# Reading an antibody interface on FrhD

The starting design is an antibody Fv that settles into no reliable position on its target, the coenzyme F420 hydrogenase subunit delta (FrhD) of *Methanocaldococcus jannaschii*. Structures and binding verdicts alike are computed from modeled interfaces, not measured.

Target: MNETMKAEIESQDDELFDLTPSYLKKEIMVLACGNILFADDGFSVHVIEKLNKILTDKEKQKIALVDAGAGAPQQVLTLIDENSKTKKIIVVDVIDWGIKPGEIKIIEKDELPNPKYHRLDSHDWPLAPLLREVAEKYNIEVKVVGCQAKYISEPDVYIGLSEEVEKAVDKAVEIILRELRGD

Starting design: VH: QVQLVQSGAEVKKPGASVKVSCKASGYTFTMYYMHWVRQAPGQGLEWMGDINPRSGGTNYAEKFQGRVTMTRDTSISTAYMELSRLRSDDTAVYYCARGSYRLWSGYFDYWGQGTTVTVSS VL: DIQMTQSPSFLSASVGDRVTITCRASQGISSHLAWYQQKPEKAPKRLIYAASQLQSGVPSRFSGSGSGTEFTLTISSLQPEDFATYYCQQWNTYPYTFGQGTKLEIK

Backbone model:
Amino acid sequence: MNETMKAEIESQDDELFDLTPSYLKKEIMVLACGNILFADDGFSVHVIEKLNKILTDKEKQKIALVDAGAGAPQQVLTLIDENSKTKKIIVVDVIDWGIKPGEIKIIEKDELPNPKYHRLDSHDWPLAPLLREVAEKYNIEVKVVGCQAKYISEPDVYIGLSEEVEKAVDKAVEIILRELRGD
Amino acid sequence: QVQLVQSGAEVKKPGASVKVSCKASGYTFTMYYMHWVRQAPGQGLEWMGDINPRSGGTNYAEKFQGRVTMTRDTSISTAYMELSRLRSDDTAVYYCARGSYRLWSGYFDYWGQGTTVTVSS
Amino acid sequence: DIQMTQSPSFLSASVGDRVTITCRASQGISSHLAWYQQKPEKAPKRLIYAASQLQSGVPSRFSGSGSGTEFTLTISSLQPEDFATYYCQQWNTYPYTFGQGTKLEIK
Repeated sequence: MNETMKAEIESQDDELFDLTPSYLKKEIMVLACGNILFADDGFSVHVIEKLNKILTDKEKQKIALVDAGAGAPQQVLTLIDENSKTKKIIVVDVIDWGIKPGEIKIIEKDELPNPKYHRLDSHDWPLAPLLREVAEKYNIEVKVVGCQAKYISEPDVYIGLSEEVEKAVDKAVEIILRELRGD
Repeated sequence: QVQLVQSGAEVKKPGASVKVSCKASGYTFTMYYMHWVRQAPGQGLEWMGDINPRSGGTNYAEKFQGRVTMTRDTSISTAYMELSRLRSDDTAVYYCARGSYRLWSGYFDYWGQGTTVTVSS
Repeated sequence: DIQMTQSPSFLSASVGDRVTITCRASQGISSHLAWYQQKPEKAPKRLIYAASQLQSGVPSRFSGSGSGTEFTLTISSLQPEDFATYYCQQWNTYPYTFGQGTKLEIK
């Protein structure tokens, strides 16, 4: 867990009986999906690490940088309810779309699969339809910043990004900063 | 290399159950949904359902709800599909298929070799 | 359930021909459509995902297009190894559904 994730998990309890995770008390979530141990699968973690260094303390009061790891992004999303302050989610992940390694695709809410199943029963949905279902139910803006991976080493541990994906980190950070800061 | 190896052919009588296994290797088993698709002789492909190996949560096509049970054992990277109260029209080749990477899961990049299940009196 | 209807169900063509197979969805599925090739006695093989995105290792003579409710798979110059049955599959909405298949025979 990086320093940003630890900072977003507040030890201070502003409301004695409020068990809402601290990242749901902020209006904007940047959700990193992936595992730094598996080569290009670590792309999103590198993006969040750079964002953590660039965002001001004031900006971090409204922006949660969440490292969900490879295994927990569905659980992060299933905890969103009507009491959550989340108004925008930016998902950062690698994709396997057969485009050039390191190329970035921006995927909007209406380009995500439209599931028929109600969210309340399911932490077992694939991430993309779950993201759309949650966003539509709670009127949350969504953007996915996907980078075409060159190499994902799983099950072998290889720390480090391919050259192409490493160069894409700065591009992704620029795109996300524009979304976070507006005009 | 990603590989899905299924259990061998089965011959069953109507009313029995069958349990097909699918052993995964070459990737992190819990990071990809596992799907089950069947194909009756001379017929097309029919999606039966899927399982999230991390949680064990399942989604079944309504046609199979109440007769199918999908499970997994993460310690041996193996998924299972059990179909009960078999009928002759359950005669088919049963495939396991790995969903696409994490975000999109809904299309299938690797398939098992198939398991022929024959239901006859 | 989203019904997927392929056309034609059967097609006979010569080596070198351009072949087009269509797939219609009963409701909009955006670009959430995949194409599979299945040879006799074999598991299906994915050719295309997201309507037009070619799987790595698939020959460039294969292409896909479409969005919403109408999709096509094109083989620009048919080869002898392209004899197979082709399926479309929507992955927009549970339950995931396949077209009935198009059997391609090469003269």

Binder residues carry H: or L: for the heavy or light chain and are numbered sequentially along each. Residues without a prefix belong to the target. Each mutant is made from, and compared with, the best design so far, called the reference.

## 1. H:Thr28Asn

What does H:Thr28Asn do in CDR-H1?

Prediction: Predicted affinity is about the same, so threonine stays. The asparagine lies against Glu154, but the start offers no dependable contacts for comparison.

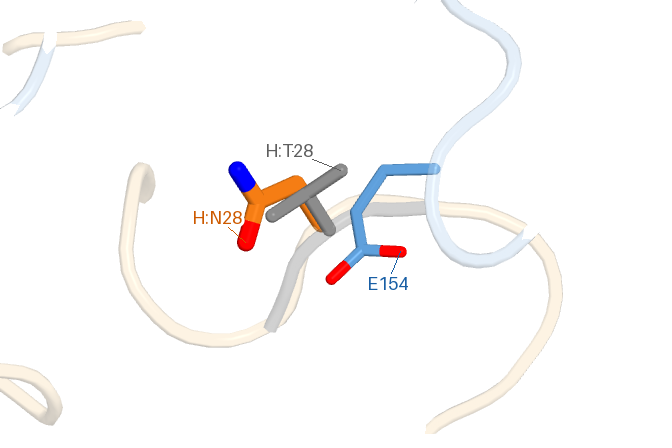
H:Thr28Asn near Glu154, with the old binder laid onto the new pose (old side chain gray, new one orange, target residues blue). Each close-up shows one of several predicted models, with close polar atoms joined by dashes; the text goes by what most predictions agree on, which may be fewer bonds.

## 2. L:His32Tyr

How does L:His32Tyr in CDR-L1 affect binding?

Prediction: Predicted affinity rises sharply, and this mutant becomes the reference. The previously unsettled Fv now has a defined position, with the tyrosine resting on Glu111, Leu112 and Pro113 and hydrogen bonding to the Glu111 backbone. Its ring and hydroxyl probably reach a surface that the shorter histidine cannot.

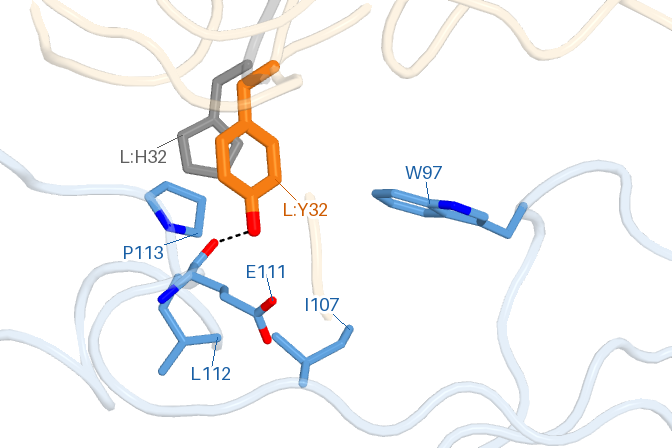
L:His32Tyr with Trp97, Ile107, Glu111, Leu112 and Pro113.

## 3. H:Tyr33Arg/L:Thr93Asp

What follows when H:Tyr33Arg/L:Thr93Asp adds charges to CDR-H1 and CDR-L3?

Prediction: The calculation strongly disfavors the pair, which is dropped. In the reference, H:Tyr33 covers Asp124, Trp125 and Pro126 and hydrogen bonds to that loop's backbone, while L:Thr93 bonds to the Asn114 backbone and touches Lys116. The mutant cannot be placed reliably, and either substitution could be responsible.

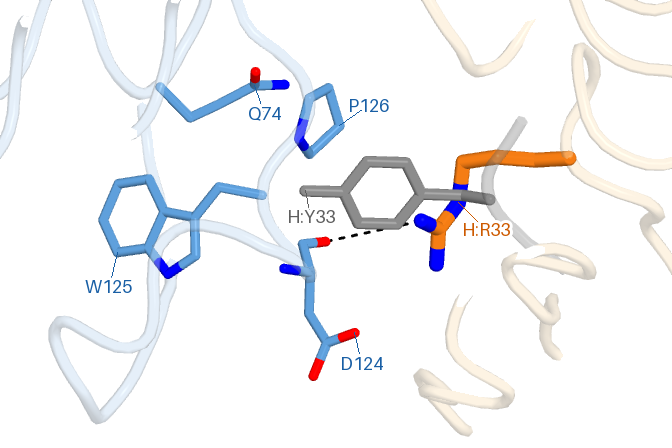
H:Tyr33Arg with Gln74, Asp124, Trp125 and Pro126.

## 4. H:Tyr33Leu/H:Tyr101Lys

What happens when H:Tyr33Leu/H:Tyr101Lys replaces tyrosines in CDR-H1 and CDR-H3?

Prediction: Predicted affinity falls steeply, and the reference stands. H:Tyr101 ordinarily hydrogen bonds to Asp41 and leans on Ile152, but the mutant has no convincing bound arrangement. Leucine may cover the Asp124 loop less well than a flat ring, though its effect cannot be separated from the lysine's.

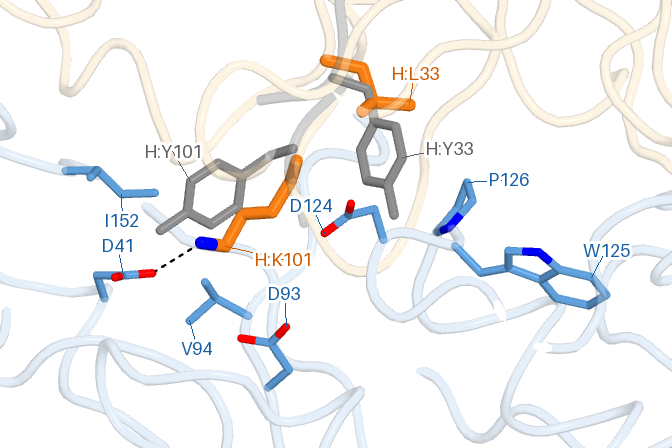
H:Tyr33Leu/H:Tyr101Lys with Asp41, Asp124, Trp125, Pro126 and Ile152.

## 5. H:Arg102His/L:Tyr49Ser

How does H:Arg102His/L:Tyr49Ser, in CDR-H3 and the light framework, compare?

Prediction: It is predicted to weaken binding and is set aside. H:Arg102 forms salt bridges with Asp41 and Asp93, whereas histidine, shorter and mostly neutral, offers them only hydrogen bonds. L:Tyr49 lies against Asp96 and Trp97 and bonds to Asp96 and the Gly98 backbone, while serine merely grazes that loop. Both losses plausibly matter.

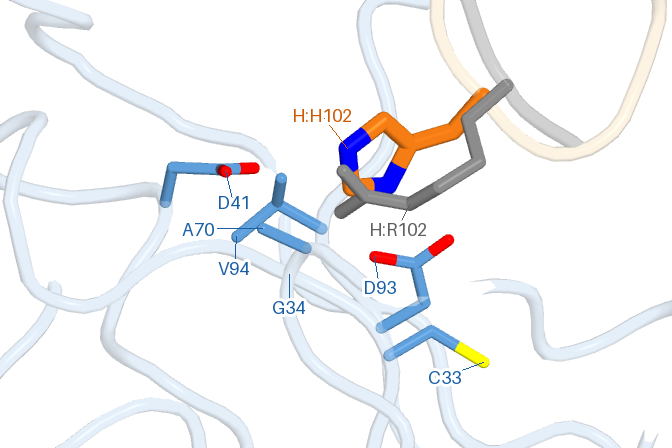
H:Arg102His with Cys33, Asp41, Ala70 and Asp93.

## 6. H:Leu103Val

What is the effect of H:Leu103Val in CDR-H3?

Prediction: Predicted affinity is far lower, so leucine stays. It nestles against Asp93 and Leu127, and its backbone hydrogen bonds to that of Ala128. With valine, the Fv loses its defined position. Both residues are hydrophobic, which suggests that shape matters: valine is shorter and branches closer to the backbone.

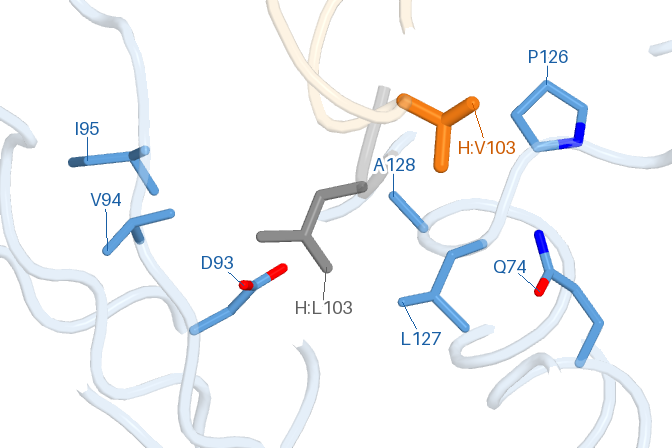
H:Leu103Val with Asp93, Ile95, Leu127 and Ala128.

## 7. H:Tyr33Trp/H:Ser100Tyr

What comes of enlarging side chains in CDR-H1 and CDR-H3 with H:Tyr33Trp/H:Ser100Tyr?

Prediction: Predicted affinity rises, and both substitutions carry forward. Tryptophan still covers Asp124, Trp125 and Pro126, though without tyrosine's hydrogen bonds to their backbone. H:Ser100 has no lasting contact, whereas H:Tyr100 reaches Ile95 and Asp96 and bonds to the Asp96 backbone. Nearby, H:Asn52 and H:Asn59 gain hydrogen bonds to Asp124. Broader coverage may explain the gain, but neither substitution is tested alone.

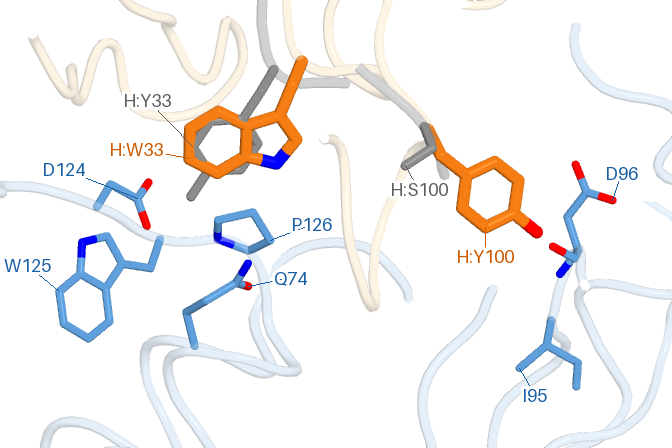
H:Tyr33Trp/H:Ser100Tyr with Ile95, Asp96, Asp124, Trp125 and Pro126.

## 8. H:Tyr107Asn/L:Gln53Asn

Where does H:Tyr107Asn/L:Gln53Asn, in CDR-H3 and CDR-L2, rank?

Prediction: The calculation puts it roughly level with the reference, which is retained. Hydrogen bonds to the Asp96 backbone disappear from both H:107 and H:Tyr100. Meanwhile, L:Asn53 keeps glutamine's contact with Trp97 and Gly98 and adds a bond to the Trp97 backbone. Gains and losses may cancel.

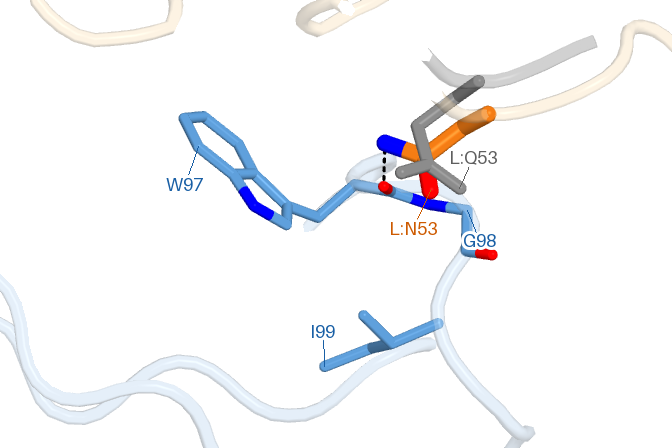
L:Gln53Asn with Trp97, Gly98 and Ile99.

## 9. L:Gln53Asp

What does L:Gln53Asp do at the same light-chain position?

Prediction: Predicted affinity falls, and the substitution is discarded. Aspartate still touches Trp97 but trades Gly98 for Ile99, and farther away H:Asn52 and H:Asn59 lose their bonds to Asp124. A negative charge may be unwelcome beside a loop that already carries Asp96.

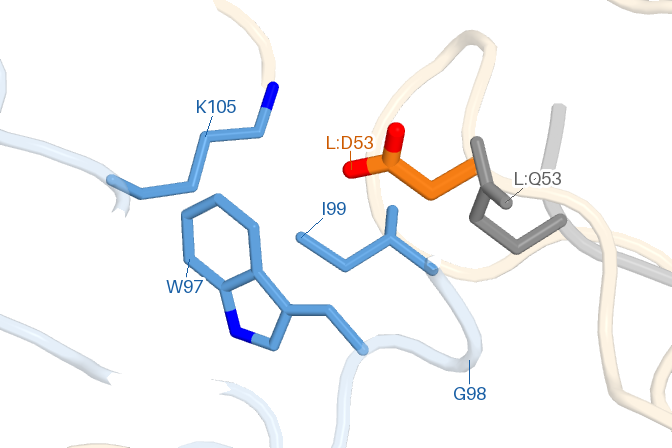
L:Gln53Asp with Trp97, Gly98, Ile99 and Lys105.

## 10. H:Met31Tyr/L:Gln53Ser

How does H:Met31Tyr/L:Gln53Ser fare in CDR-H1 and CDR-L2?

Prediction: The pair is predicted to strengthen binding and becomes the reference. Where methionine touches only Glu154, tyrosine also meets Phe38 and Ala70 and hydrogen bonds to Asp41. L:Ser53 stays against Gly98 and bonds to the Trp97 backbone. A ring with a polar tip seems suited to the first site and a small neutral group to the second, although their shares are unknown.

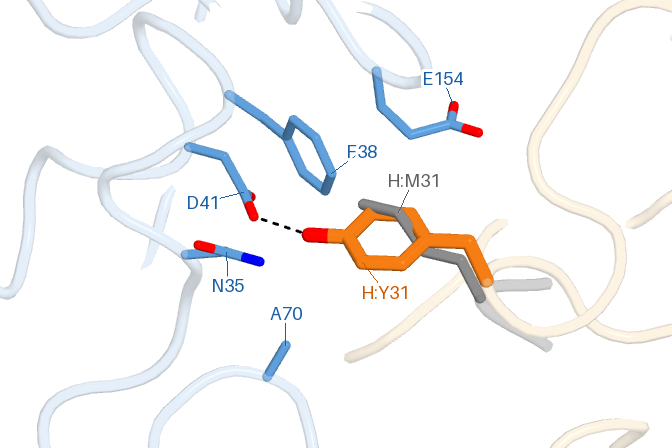
H:Met31Tyr with Asn35, Phe38, Asp41, Ala70 and Glu154.

## 11. H:Trp104Thr

What changes with H:Trp104Thr in CDR-H3?

Prediction: Predicted affinity is lower, so tryptophan remains. Its indole sits against hydrophobic Ile95, Trp97 and Ile107. Threonine gains a hydrogen bond to the Asp96 backbone but no longer reaches Ile107, and H:Tyr31 loses its bond to Asp41. The new polar contacts apparently cannot replace a broad nonpolar surface.

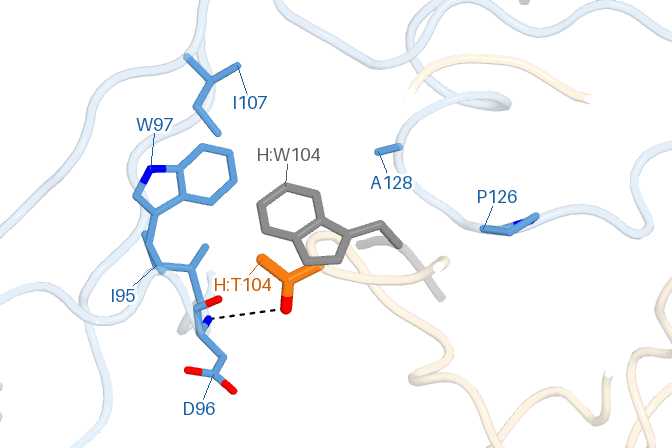
H:Trp104Thr with Ile95, Asp96, Trp97 and Ile107.

## 12. H:Trp33Phe/H:Trp104Lys

What results from exchanging two tryptophans through H:Trp33Phe/H:Trp104Lys?

Prediction: The mutant is heavily disfavored by the calculation and is not kept. No dependable complex emerges once the indoles on the Asp124 loop and the Ile95 patch are gone. Putting lysine's charge on that hydrophobic patch is a likely cost, but the smaller phenylalanine may also contribute.

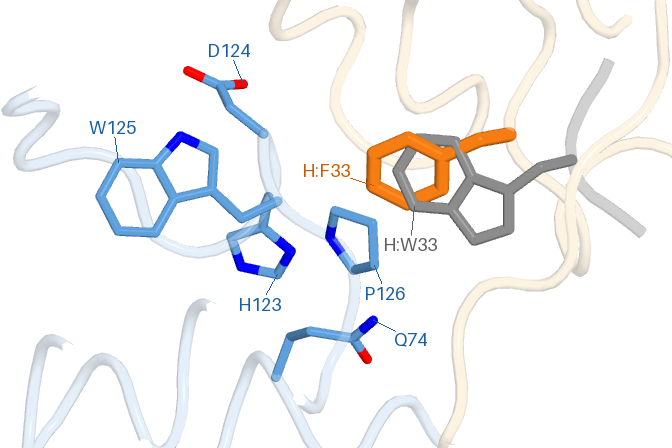
H:Trp33Phe with His123, Asp124, Trp125 and Pro126.

## 13. H:Tyr101Ser

How does the interface respond to H:Tyr101Ser in CDR-H3?

Prediction: Predicted affinity hardly moves, and the reference is unchanged. Serine gives up tyrosine's hydrogen bond to Asp41 and contact with Ile152, and only brushes Pro126. These losses do not explain the tie, though new contacts from H:Asn59 to Arg119 and His123 may compensate.

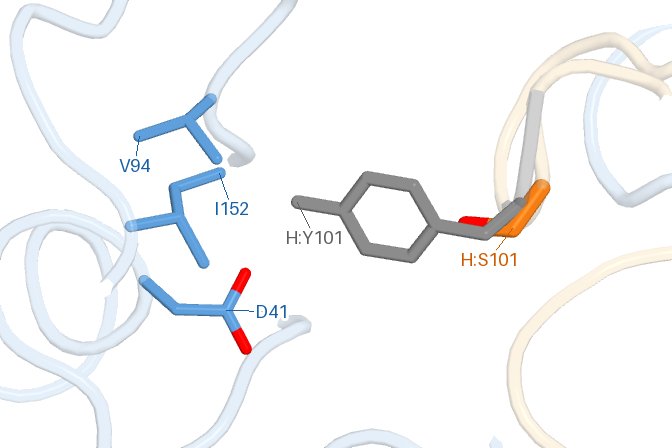
H:Tyr101Ser with Asp41, Val94 and Ile152.

## 14. H:Tyr31Met/H:Ser105Gly

What does H:Tyr31Met/H:Ser105Gly do across CDR-H1 and CDR-H3?

Prediction: Predicted affinity falls a long way, and neither substitution is kept. The Fv shifts on the target, and methionine retains Glu154 but loses Phe38, Ala70 and Asp41. H:Ser105 only skims Pro126, and glycine makes no lasting contact. The result fits a useful role for H:Tyr31, but glycine could also loosen CDR-H3.

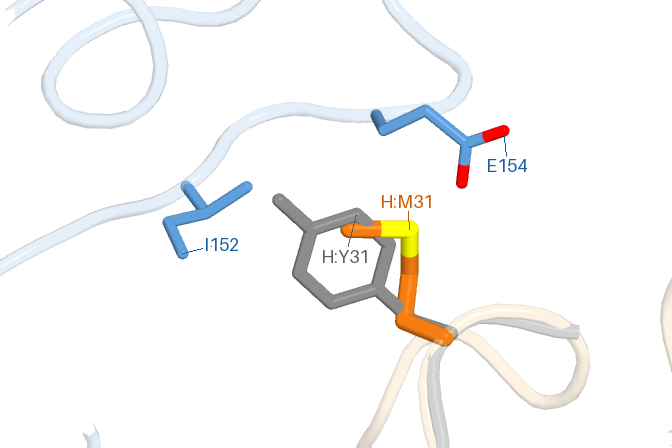
H:Tyr31Met near Ile152 and Glu154, with the old binder laid onto the new pose.

## The resulting design

Mutant 10 is the best overall, with far higher predicted affinity than the start and a confidently modeled interface. It carries H:Met31Tyr/H:Tyr33Trp/H:Ser100Tyr/L:His32Tyr/L:Gln53Ser.

Final sequence: VH: QVQLVQSGAEVKKPGASVKVSCKASGYTFTYYWMHWVRQAPGQGLEWMGDINPRSGGTNYAEKFQGRVTMTRDTSISTAYMELSRLRSDDTAVYYCARGYYRLWSGYFDYWGQGTTVTVSS VL: DIQMTQSPSFLSASVGDRVTITCRASQGISSYLAWYQQKPEKAPKRLIYAASSLQSGVPSRFSGSGSGTEFTLTISSLQPEDFATYYCQQWNTYPYTFGQGTKLEIK

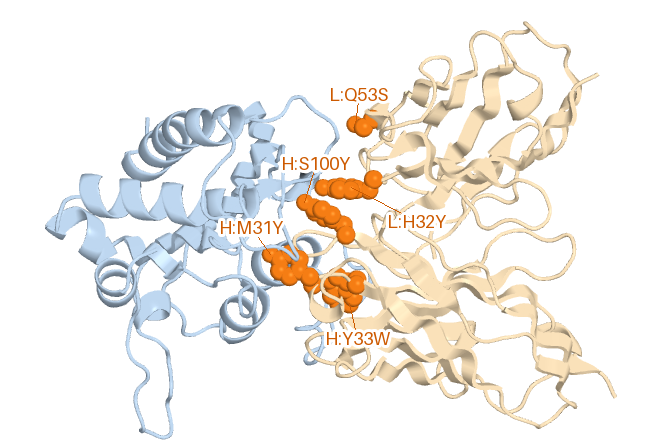
The whole final complex, with the target pale blue, the binder pale orange and side chains that differ from the start as orange spheres.

## What this target wants

The predictions favor a CDR-H3 that matches both acidic and hydrophobic surfaces: a long, positive H:Arg102 for Asp41 and Asp93, H:Leu103 against Leu127 and Ala128, and a large aromatic H:Trp104 on Ile95, Trp97 and Ile107. Single substitutions support the leucine and tryptophan, while the arginine is tested only in a pair.

Around this core, they favor aromatic rings on target loops. The clearest case is L:Tyr32 along Glu111 to Pro113. Paired substitutions also point to H:Tyr31 near Phe38 and Asp41, H:Trp33 or tyrosine on the Asp124 loop, and H:Tyr100 and L:Tyr49 beside Asp96. A neutral polar residue suits L:53, and H:101 tolerates serine.

The calculations argue against aspartate at L:53, valine at H:103 and threonine at H:104. Arginine, leucine or phenylalanine at H:33, lysine at H:101 or H:104, aspartate at L:93 and glycine at H:105 also warrant caution, although each appears only within a strongly disfavored pair.